How a nanobody can grip a mixed greasy and polar face of a cupin domain

This site poses a chemical problem of mixed character. Greasy and aromatic target residues such as Tyr6, Leu33, Val79 and Phe81 reward a close, water-excluding fit, while the neighbouring strand around Arg32 and Asp34 offers backbone hydrogen bonds, and Arg8 brings a positive charge. A binder has to satisfy all three. The target is a cupin domain-containing protein from Gammaproteobacteria, and the binder is a nanobody, a single antibody domain that binds mainly through three loops, CDR1 to CDR3. Every structure and outcome here is a model's prediction, not a measurement.

Target sequence: APASGYRRRQVGARDPRSGCEMVEVEIPANARLDYPRWGGRPYRQRLWLVEGALRVDYGEQSFHLQRGDRLDFGVDRAVTFATAGQACRYLLV
Starting nanobody sequence: QVQLQESGGGLVQAGGSLRLSCAASGSGSSGGVRTWYRQAPGKQREWVATMFSGGETNYASSVEGRFTLSRDNAKNTVYLQMNSLKPEDTAVYYCNLALLPGEYWGQGTQVTVSS

Folding the sequences together gives this model.
Amino acid sequence: APASGYRRRQVGARDPRSGCEMVEVEIPANARLDYPRWGGRPYRQRLWLVEGALRVDYGEQSFHLQRGDRLDFGVDRAVTFATAGQACRYLLV
Amino acid sequence: QVQLQESGGGLVQAGGSLRLSCAASGSGSSGGVRTWYRQAPGKQREWVATMFSGGETNYASSVEGRFTLSRDNAKNTVYLQMNSLKPEDTAVYYCNLALLPGEYWGQGTQVTVSS
């Protein structure tokens, strides 16, 4: 069934040595998630849109993702995720 | 370092009200997604309600109409107003903050609803 609310779930076991994990996230329609710039060490995140549509604003750049799209982005700028009339589900590493 | 502190739990009779608070501190804690979960003894943790950055809120069907989220940005605090409480609302309530590089949990606050 389509997502009726926000859901975040770890996918698989966390590697106890590296701490690496993949998360699956569902966002309902008509939501905005603001993430301020990360002040720590820079690193990259990878997103794979599994279902629905998602706008990602990475600083001043905007990406309009559809099912199957992938995006690499950093945490050195503010990031906004937004859904319009369609909920989405994505994986994030 | 991000930290979350829940408060406001307690013992209340059915039909009563409580207001839970989730105060966040630390770099980056003013953004992200703030979510309440609950876990009753012997049961899986269940989603209760989520506050998005734009002010949009979502609620589990079991609490919709009875629970209301609000926030005080100056205190970096999200509140869960719980009205018309029922014994099945008895649980430890946990606040969660999801950021891009991380997920953070409070220690939980006990809510007990007696009949």

Numbering runs sequentially along each chain. Each round tests changes on the current lead, the best design so far. At the start, binder Phe52 and Leu100 fill greasy areas, Gly32 and Ser53 pair with the target through their backbones, and Glu103 forms a salt bridge with target Arg8.

Round 1. Is the Phe52Tyr/Glu56Leu variant predicted to gain or lose affinity for the target?
Result: It is predicted to lose affinity, by a large margin, and the start remains the lead. In CDR2, Phe52 packs against target Tyr6, Pro28, Ala31 and Leu33, while Glu56 lies lightly against Asn30, Ala31 and Arg32. The model finds no reliable placement for the variant, so its new contacts can't be read. Tyrosine's added hydroxyl may sit poorly in such greasy surroundings, though the pair doesn't show which change matters.

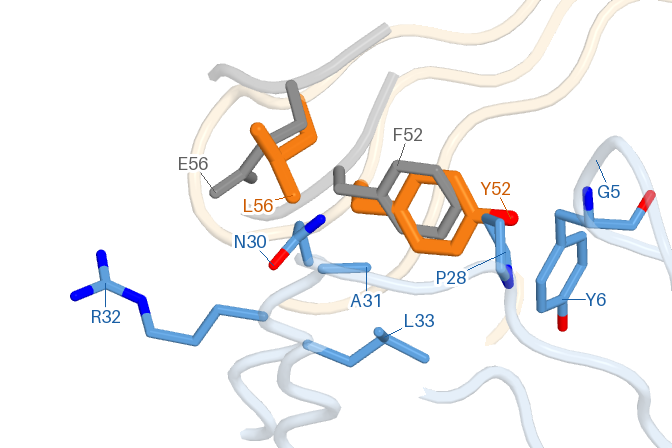
Phe52Tyr and Glu56Leu near target Tyr6, Pro28, Ala31 and Arg32, laid onto the earlier pose, with the old side chains gray, the new ones orange and the target's residues blue. Each close-up shows one of several predicted models, with close polar atoms joined by dashes; the text follows the consensus of the predictions, so the two can differ.

Round 2. Does Glu56Thr/Leu100Pro give this binder better predicted affinity than the current lead has?
Result: No, much poorer affinity is predicted, and the lead stands. Glu56 has only its light edge contacts to lose. Leu100, in CDR3, packs on target Tyr35, Phe73, Val79 and Phe81, and its backbone hydrogen-bonds to Gln45. Again no dependable pose emerges. Proline is smaller and stiffens the loop, which probably suits this greasy pocket badly.

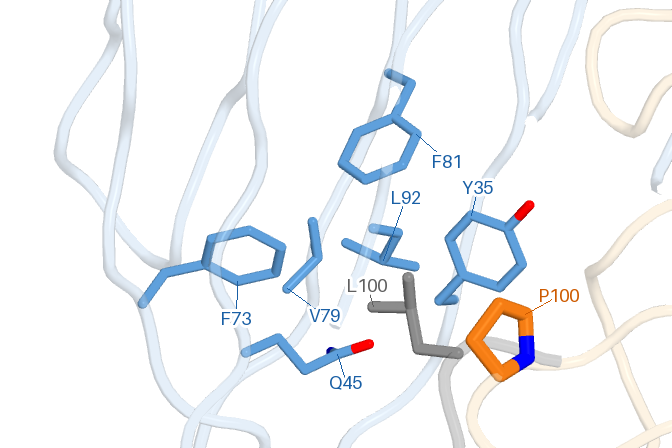
Leu100Pro beside target Tyr35, Gln45, Phe73, Val79 and Phe81.

Round 3. Say we engineer Gly28Trp/Glu103Gln into the binder. Is the prediction a gain, a loss, or no real change in binding?
Result: A large loss is predicted, and neither change is kept. Gly28, in CDR1, merely grazes target Pro36, while Glu103, in CDR3, packs on Arg8 and pairs with its charge. The variant has no trustworthy placement. Glutamine is neutral, so it can't replace that salt bridge, but the bulky tryptophan may be equally to blame.

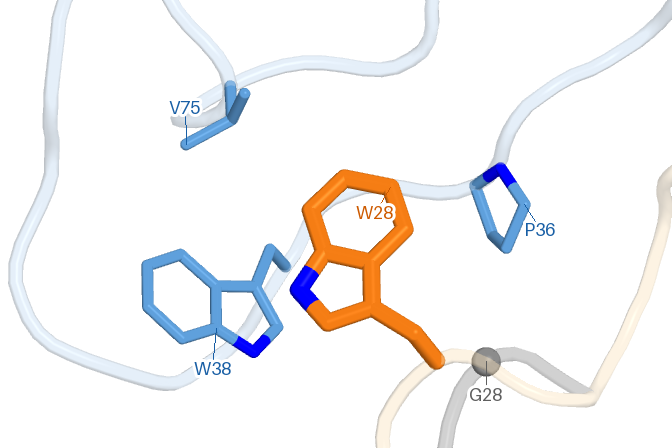
Gly28Trp near target Pro36, Trp38 and Val75.

Round 4. How does Ser53Pro/Leu99Gly alter the way the binder is predicted to recognise the target?
Result: Recognition is predicted to worsen greatly, so the lead is unchanged. Ser53, in CDR2, pairs backbone to backbone with target Arg32, packs on Leu33 and Asp34, and uses its side chain to hydrogen-bond to the backbone of Asp34. Leu99, in CDR3, lightly meets Arg8 and Tyr35. No variant pose is reliable. Proline lacks the backbone hydrogen that other residues carry, so it is probably a poor fit where backbones pair.

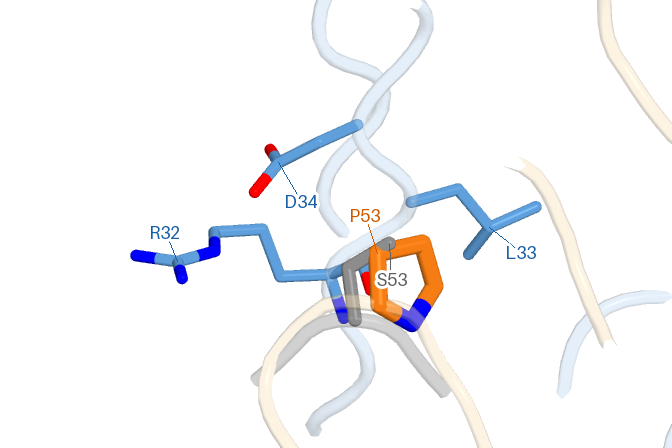
Ser53Pro beside target Arg32, Leu33 and Asp34, laid onto the earlier pose.

Round 5. In the computational model, does Phe52Lys/Leu100Phe tighten or loosen the complex with the target?
Result: It is predicted to loosen the complex severely, and the lead stays. Both positions are greasy anchors: Phe52 against target Tyr6, Pro28, Ala31 and Leu33, and Leu100 against Tyr35, Phe73, Val79 and Phe81. The model can't place the variant with confidence. Lysine's positive charge is likely costly among such neighbours, while the effect of the larger ring at 100 can't be separated out.

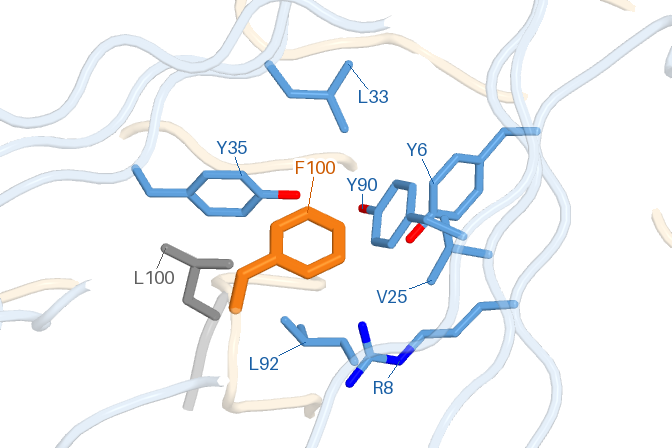
Leu100Phe near target Leu33, Tyr35 and Leu92, laid onto the earlier pose.

Round 6. Is binding predicted to be impaired by Gly32Ser/Leu100Gln?
Result: Yes, badly impaired, and the lead is retained. Gly32, in CDR1, pairs backbone to backbone with target Asp34. Leu100 has the greasy contacts already described, and the variant gets no firm pose. Glutamine is polar, so it probably pays a price for being buried there, although Ser32 may contribute to the loss.

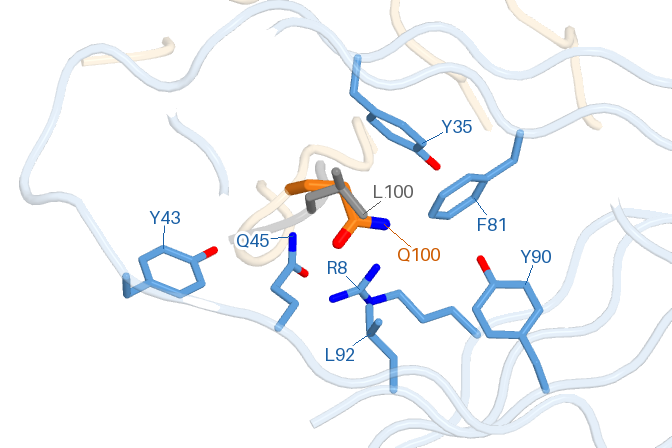
Leu100Gln near target Tyr35, Gln45, Phe81 and Leu92.

Round 7. Is the Ser53Leu/Gly54Ile variant predicted to gain or lose affinity for the target?
Result: It is predicted to lose affinity heavily, and the lead stands. Ser53 keeps its contacts with target Arg32, Leu33 and Asp34 in the lead, and neighbouring Gly54 only brushes Arg32. No placement of the variant can be trusted. Two bulky side chains probably crowd a stretch of CDR2 where small residues lie close to the target.

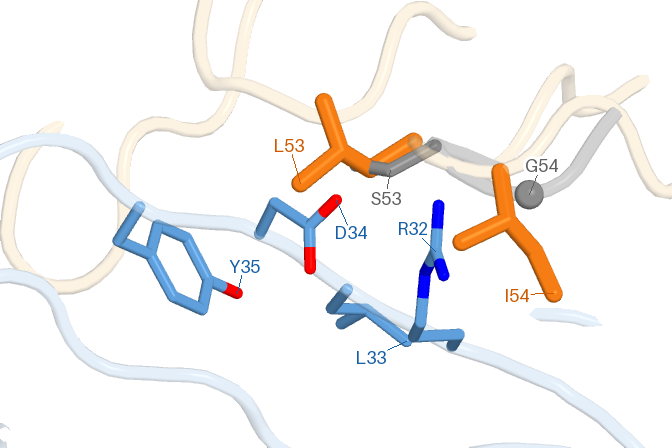
Ser53Leu and Gly54Ile near target Arg32, Leu33 and Asp34, laid onto the earlier pose.

Round 8. Does Ser53Gly/Glu56Gln give better predicted affinity than the current lead has?
Result: Yes, better affinity is predicted, and both changes are carried forward. Gly53 keeps the backbone pairing with target Arg32 but gives up the serine's other contacts with Leu33 and Asp34. Gln56 touches Asn30, Ala31 and Arg32 as lightly as Glu56 did. Elsewhere, Trp47 moves from Gly5 to Ala3, and Phe52 loses Ala31. These contacts don't explain the gain.

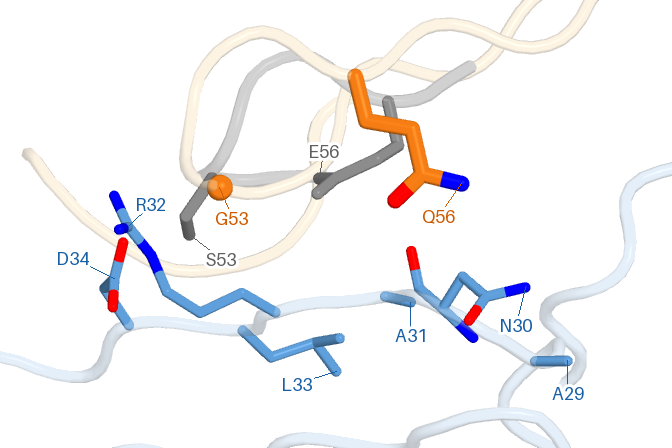
Ser53Gly and Glu56Gln near target Asn30, Ala31, Arg32 and Asp34.

Round 9. Say we engineer Ser27Val/Gly53Ser into the binder. Is a gain, a loss, or no real change predicted?
Result: A large loss is predicted, and the lead keeps Ser27 and Gly53. The Ser27 side chain, in CDR1, hydrogen-bonds to the backbone of target Gly39; Val27 has no steady contact. The binder also settles in a different pose, where Ser53 hydrogen-bonds to Asp69 instead of pairing with Arg32. Valine's side chain can't hydrogen-bond, which may help dislodge the binder. Ser53 was compatible with the original pose in the starting design.

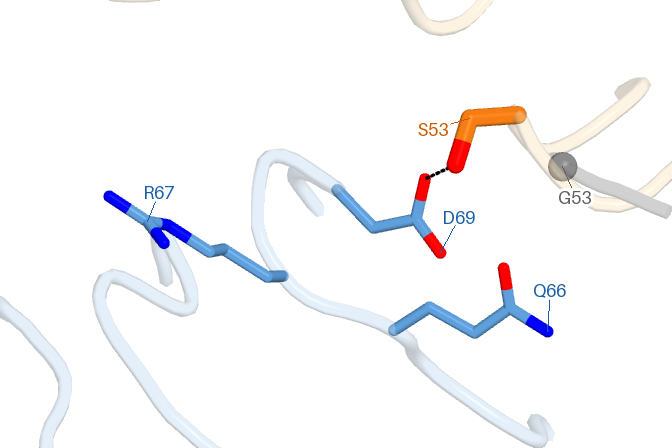
Gly53Ser near target Gln66, Arg67 and Asp69, with the old binder laid onto the new pose.

Round 10. How does Gly54Ala/Leu99Trp alter the predicted recognition of the target?
Result: Recognition is predicted to worsen plainly, though less drastically than in a large loss, and the lead stays. Ala54 now packs on target Arg32, which Gly54 only grazed. Trp99 packs on Tyr35 and Trp38, and its backbone hydrogen-bonds to Arg8, where Leu99 made only light contact. The contacts look richer, so they don't explain the decline.

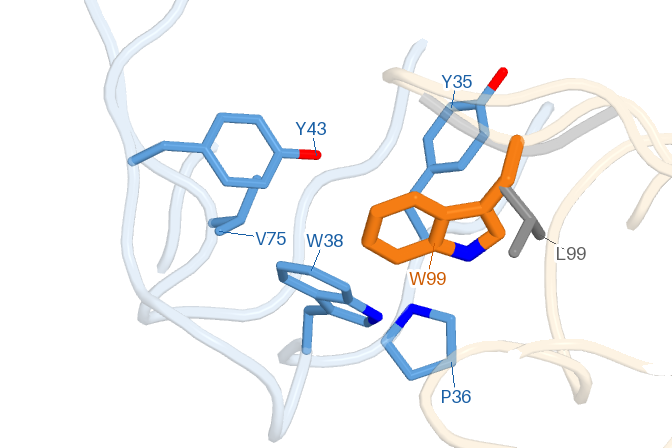
Leu99Trp near target Tyr35, Trp38 and Tyr43.

Round 11. In the computational model, does Val33Ile/Leu100Pro tighten or loosen the complex?
Result: It is predicted to loosen it severely, and neither change is kept. Val33, in CDR1, packs on target Tyr6 and Leu33; Leu100 still sits against Tyr35, Phe73, Val79 and Phe81. The variant lacks a reliable pose. Proline's smaller, stiffer shape is again a plausible cause, but Ile33 can't be cleared.

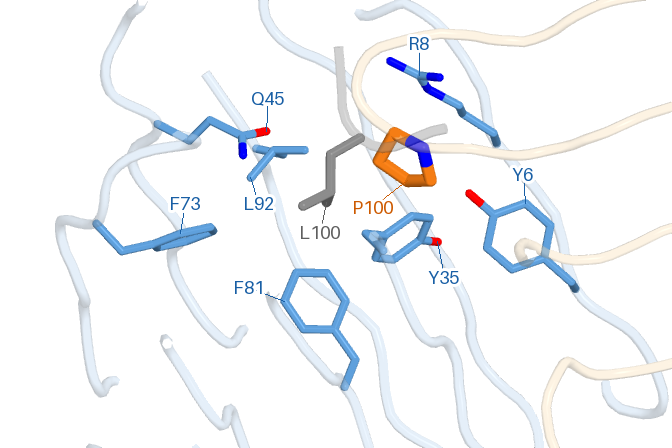
Leu100Pro near target Tyr35, Phe73 and Phe81.

Round 12. Is binding predicted to be impaired by Gly53Glu/Asn58Gln?
Result: Yes, strongly impaired, and the lead is unchanged. Gly53 pairs through its backbone with target Arg32, and the Asn58 side chain, also in CDR2, hydrogen-bonds to the backbone of Ser4. No variant pose is dependable. Glutamate is probably too large for a place where glycine and serine fit, though the longer Gln58 may also disturb the interface.

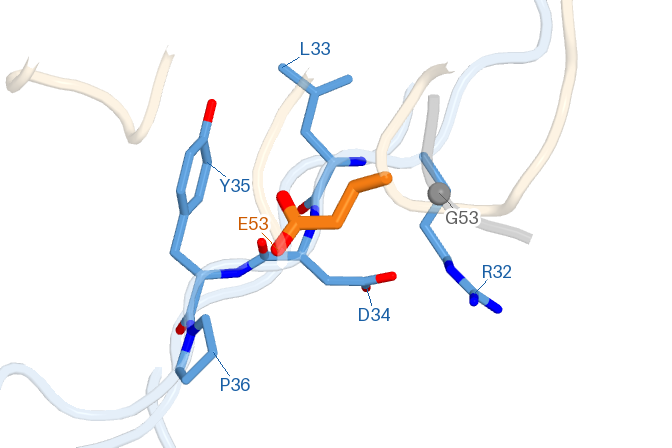
Gly53Glu near target Arg32, Leu33 and Asp34, laid onto the earlier pose.

Round 13. Is the Thr50Trp/Pro101Leu variant predicted to gain or lose affinity?
Result: It is predicted to gain affinity, and both changes join the lead. Thr50, in CDR2, barely reaches target Ser4. Trp50 packs on Ser4, Tyr6 and Pro28, and its side chain hydrogen-bonds to the backbone of Ser4. In CDR3, Leu101 keeps Trp38 and Tyr43 and adds Val75. Phe52 regains Ala31 and Glu103 its salt bridge with Arg8, while Gly53 loses its pairing with Arg32 and Ala98 its contact with Tyr6. Tryptophan's broad aromatic surface probably helps, but the two changes aren't separated.

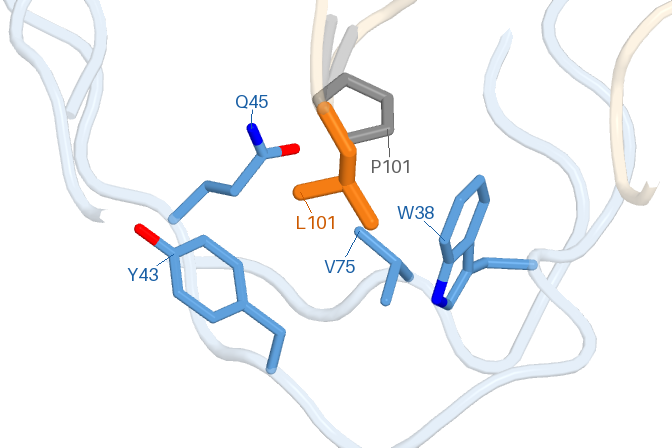
Pro101Leu near target Trp38, Tyr43 and Val75.

Round 14. Does Gly31Ser/Leu101Pro give better predicted affinity than the current lead has?
Result: No, much poorer affinity is predicted, and the lead keeps Gly31 and Leu101. Gly31, in CDR1, lies lightly against target Asp34 and Pro36, while Leu101 packs on Trp38, Tyr43 and Val75. The model offers no firm pose. The contacts don't explain so large a drop, since earlier leads carried Pro101; Ser31 or the combination may matter.

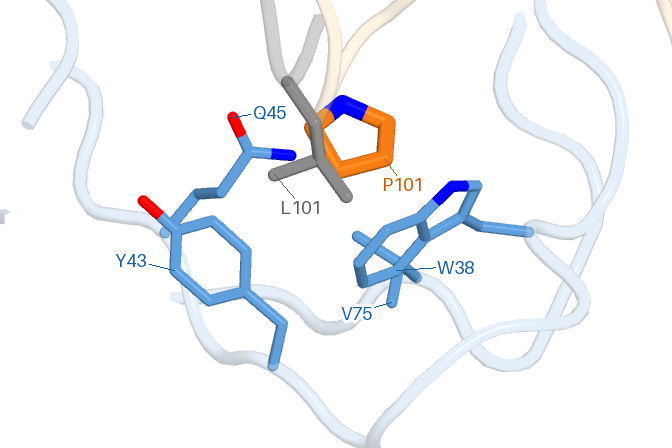
Leu101Pro near target Trp38, Tyr43 and Val75.

Round 15. Say we engineer Ser27Asp/Gly31Leu into the binder. Is a gain, a loss, or no real change predicted?
Result: A large loss is predicted, and the lead stands. Ser27 packs on target Trp38 and hydrogen-bonds to the backbone of Gly39; Asp27 holds no steady contact. Leu31 does pack on Asp34 and Pro36, and the backbone of Leu100 gains a hydrogen bond to Arg8. However, Trp50 and Asn58 both lose their hydrogen bonds to the backbone of Ser4. The lost polar contacts probably outweigh the added greasy one.

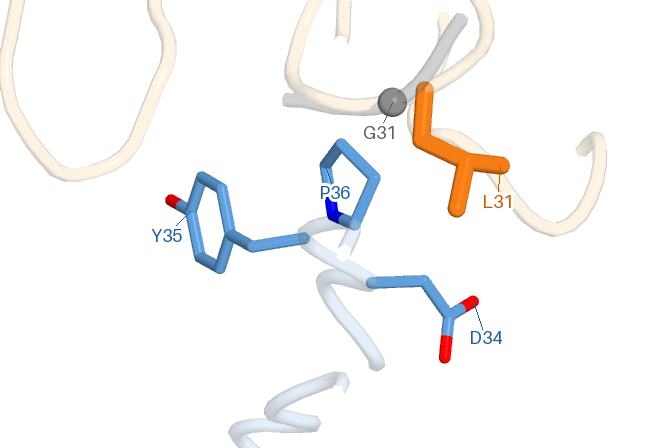
Gly31Leu near target Asp34, Tyr35 and Pro36.

Round 16. How does Gly54Ser/Gly102Pro alter the predicted recognition of the target?
Result: Recognition is predicted to improve, and both changes are carried forward. The Ser54 side chain hydrogen-bonds to the backbone of target Arg32, which glycine, having no side chain, can't do. Pro102, in CDR3, only lightly touches Arg8 and Tyr43. Around Arg8, Ala98 now packs and the backbones of Leu99 and Leu100 hydrogen-bond, while Glu103 loses its salt bridge. Leu101 gives up Trp38 and Val75. The new hydrogen bond at 54 may contribute, but Pro102 can't be ruled out.

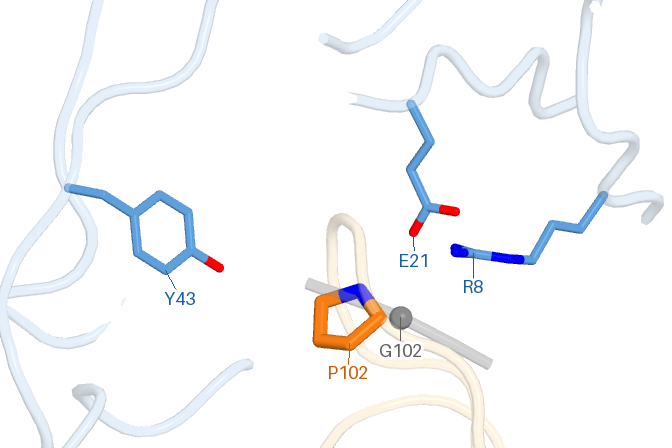
Gly102Pro near target Arg8, Glu21 and Tyr43.

The best design is therefore the one from round 16. It combines Thr50Trp, Ser53Gly, Gly54Ser, Glu56Gln, Pro101Leu and Gly102Pro, and it is predicted to bind far better than the start, with a confidently modelled interface.

Final nanobody sequence: QVQLQESGGGLVQAGGSLRLSCAASGSGSSGGVRTWYRQAPGKQREWVAWMFGSGQTNYASSVEGRFTLSRDNAKNTVYLQMNSLKPEDTAVYYCNLALLLPEYWGQGTQVTVSS

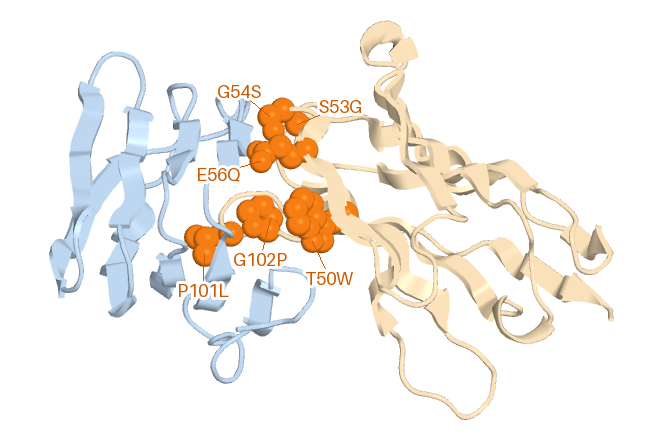
The whole final complex, with the target pale blue, the binder pale orange and the side chains that differ from the start shown as orange spheres.

What does this target want from a binder? The predictions favor greasy anchors that fit closely. Leucine at 100 is the steadiest choice: proline, phenylalanine and glutamine there all come with large predicted losses, though always beside a second change. Phenylalanine at 52 is likewise favored over tyrosine or lysine, with the same caution. Tryptophan at 50 and leucine at 101 arrive together in an improvement, so their shares are unknown.

The polar contacts call for small, well-placed residues. Serine at 27 reaches the backbone of target Gly39, and both replacements lose that contact. Asparagine at 58 reaches the backbone of Ser4, and glycine at 32 pairs with Asp34. Position 53 favors glycine, tolerates serine in the starting design, and fares badly in the pairs that bring proline, leucine or glutamate. Position 54 favors serine, while alanine and isoleucine appear only in weaker variants. In the final model, Gln56 also hydrogen-bonds to the backbones of Asn30 and Arg32.

Target Arg8 is met mainly by CDR3 backbone and packing; the Glu103 salt bridge comes and goes among the leads, so it seems helpful at most. What the predictions advise against is bulk at 53, charge or extra polarity in the greasy pockets, and trusting a longer list of contacts, since round 10 adds contacts and still ranks worse.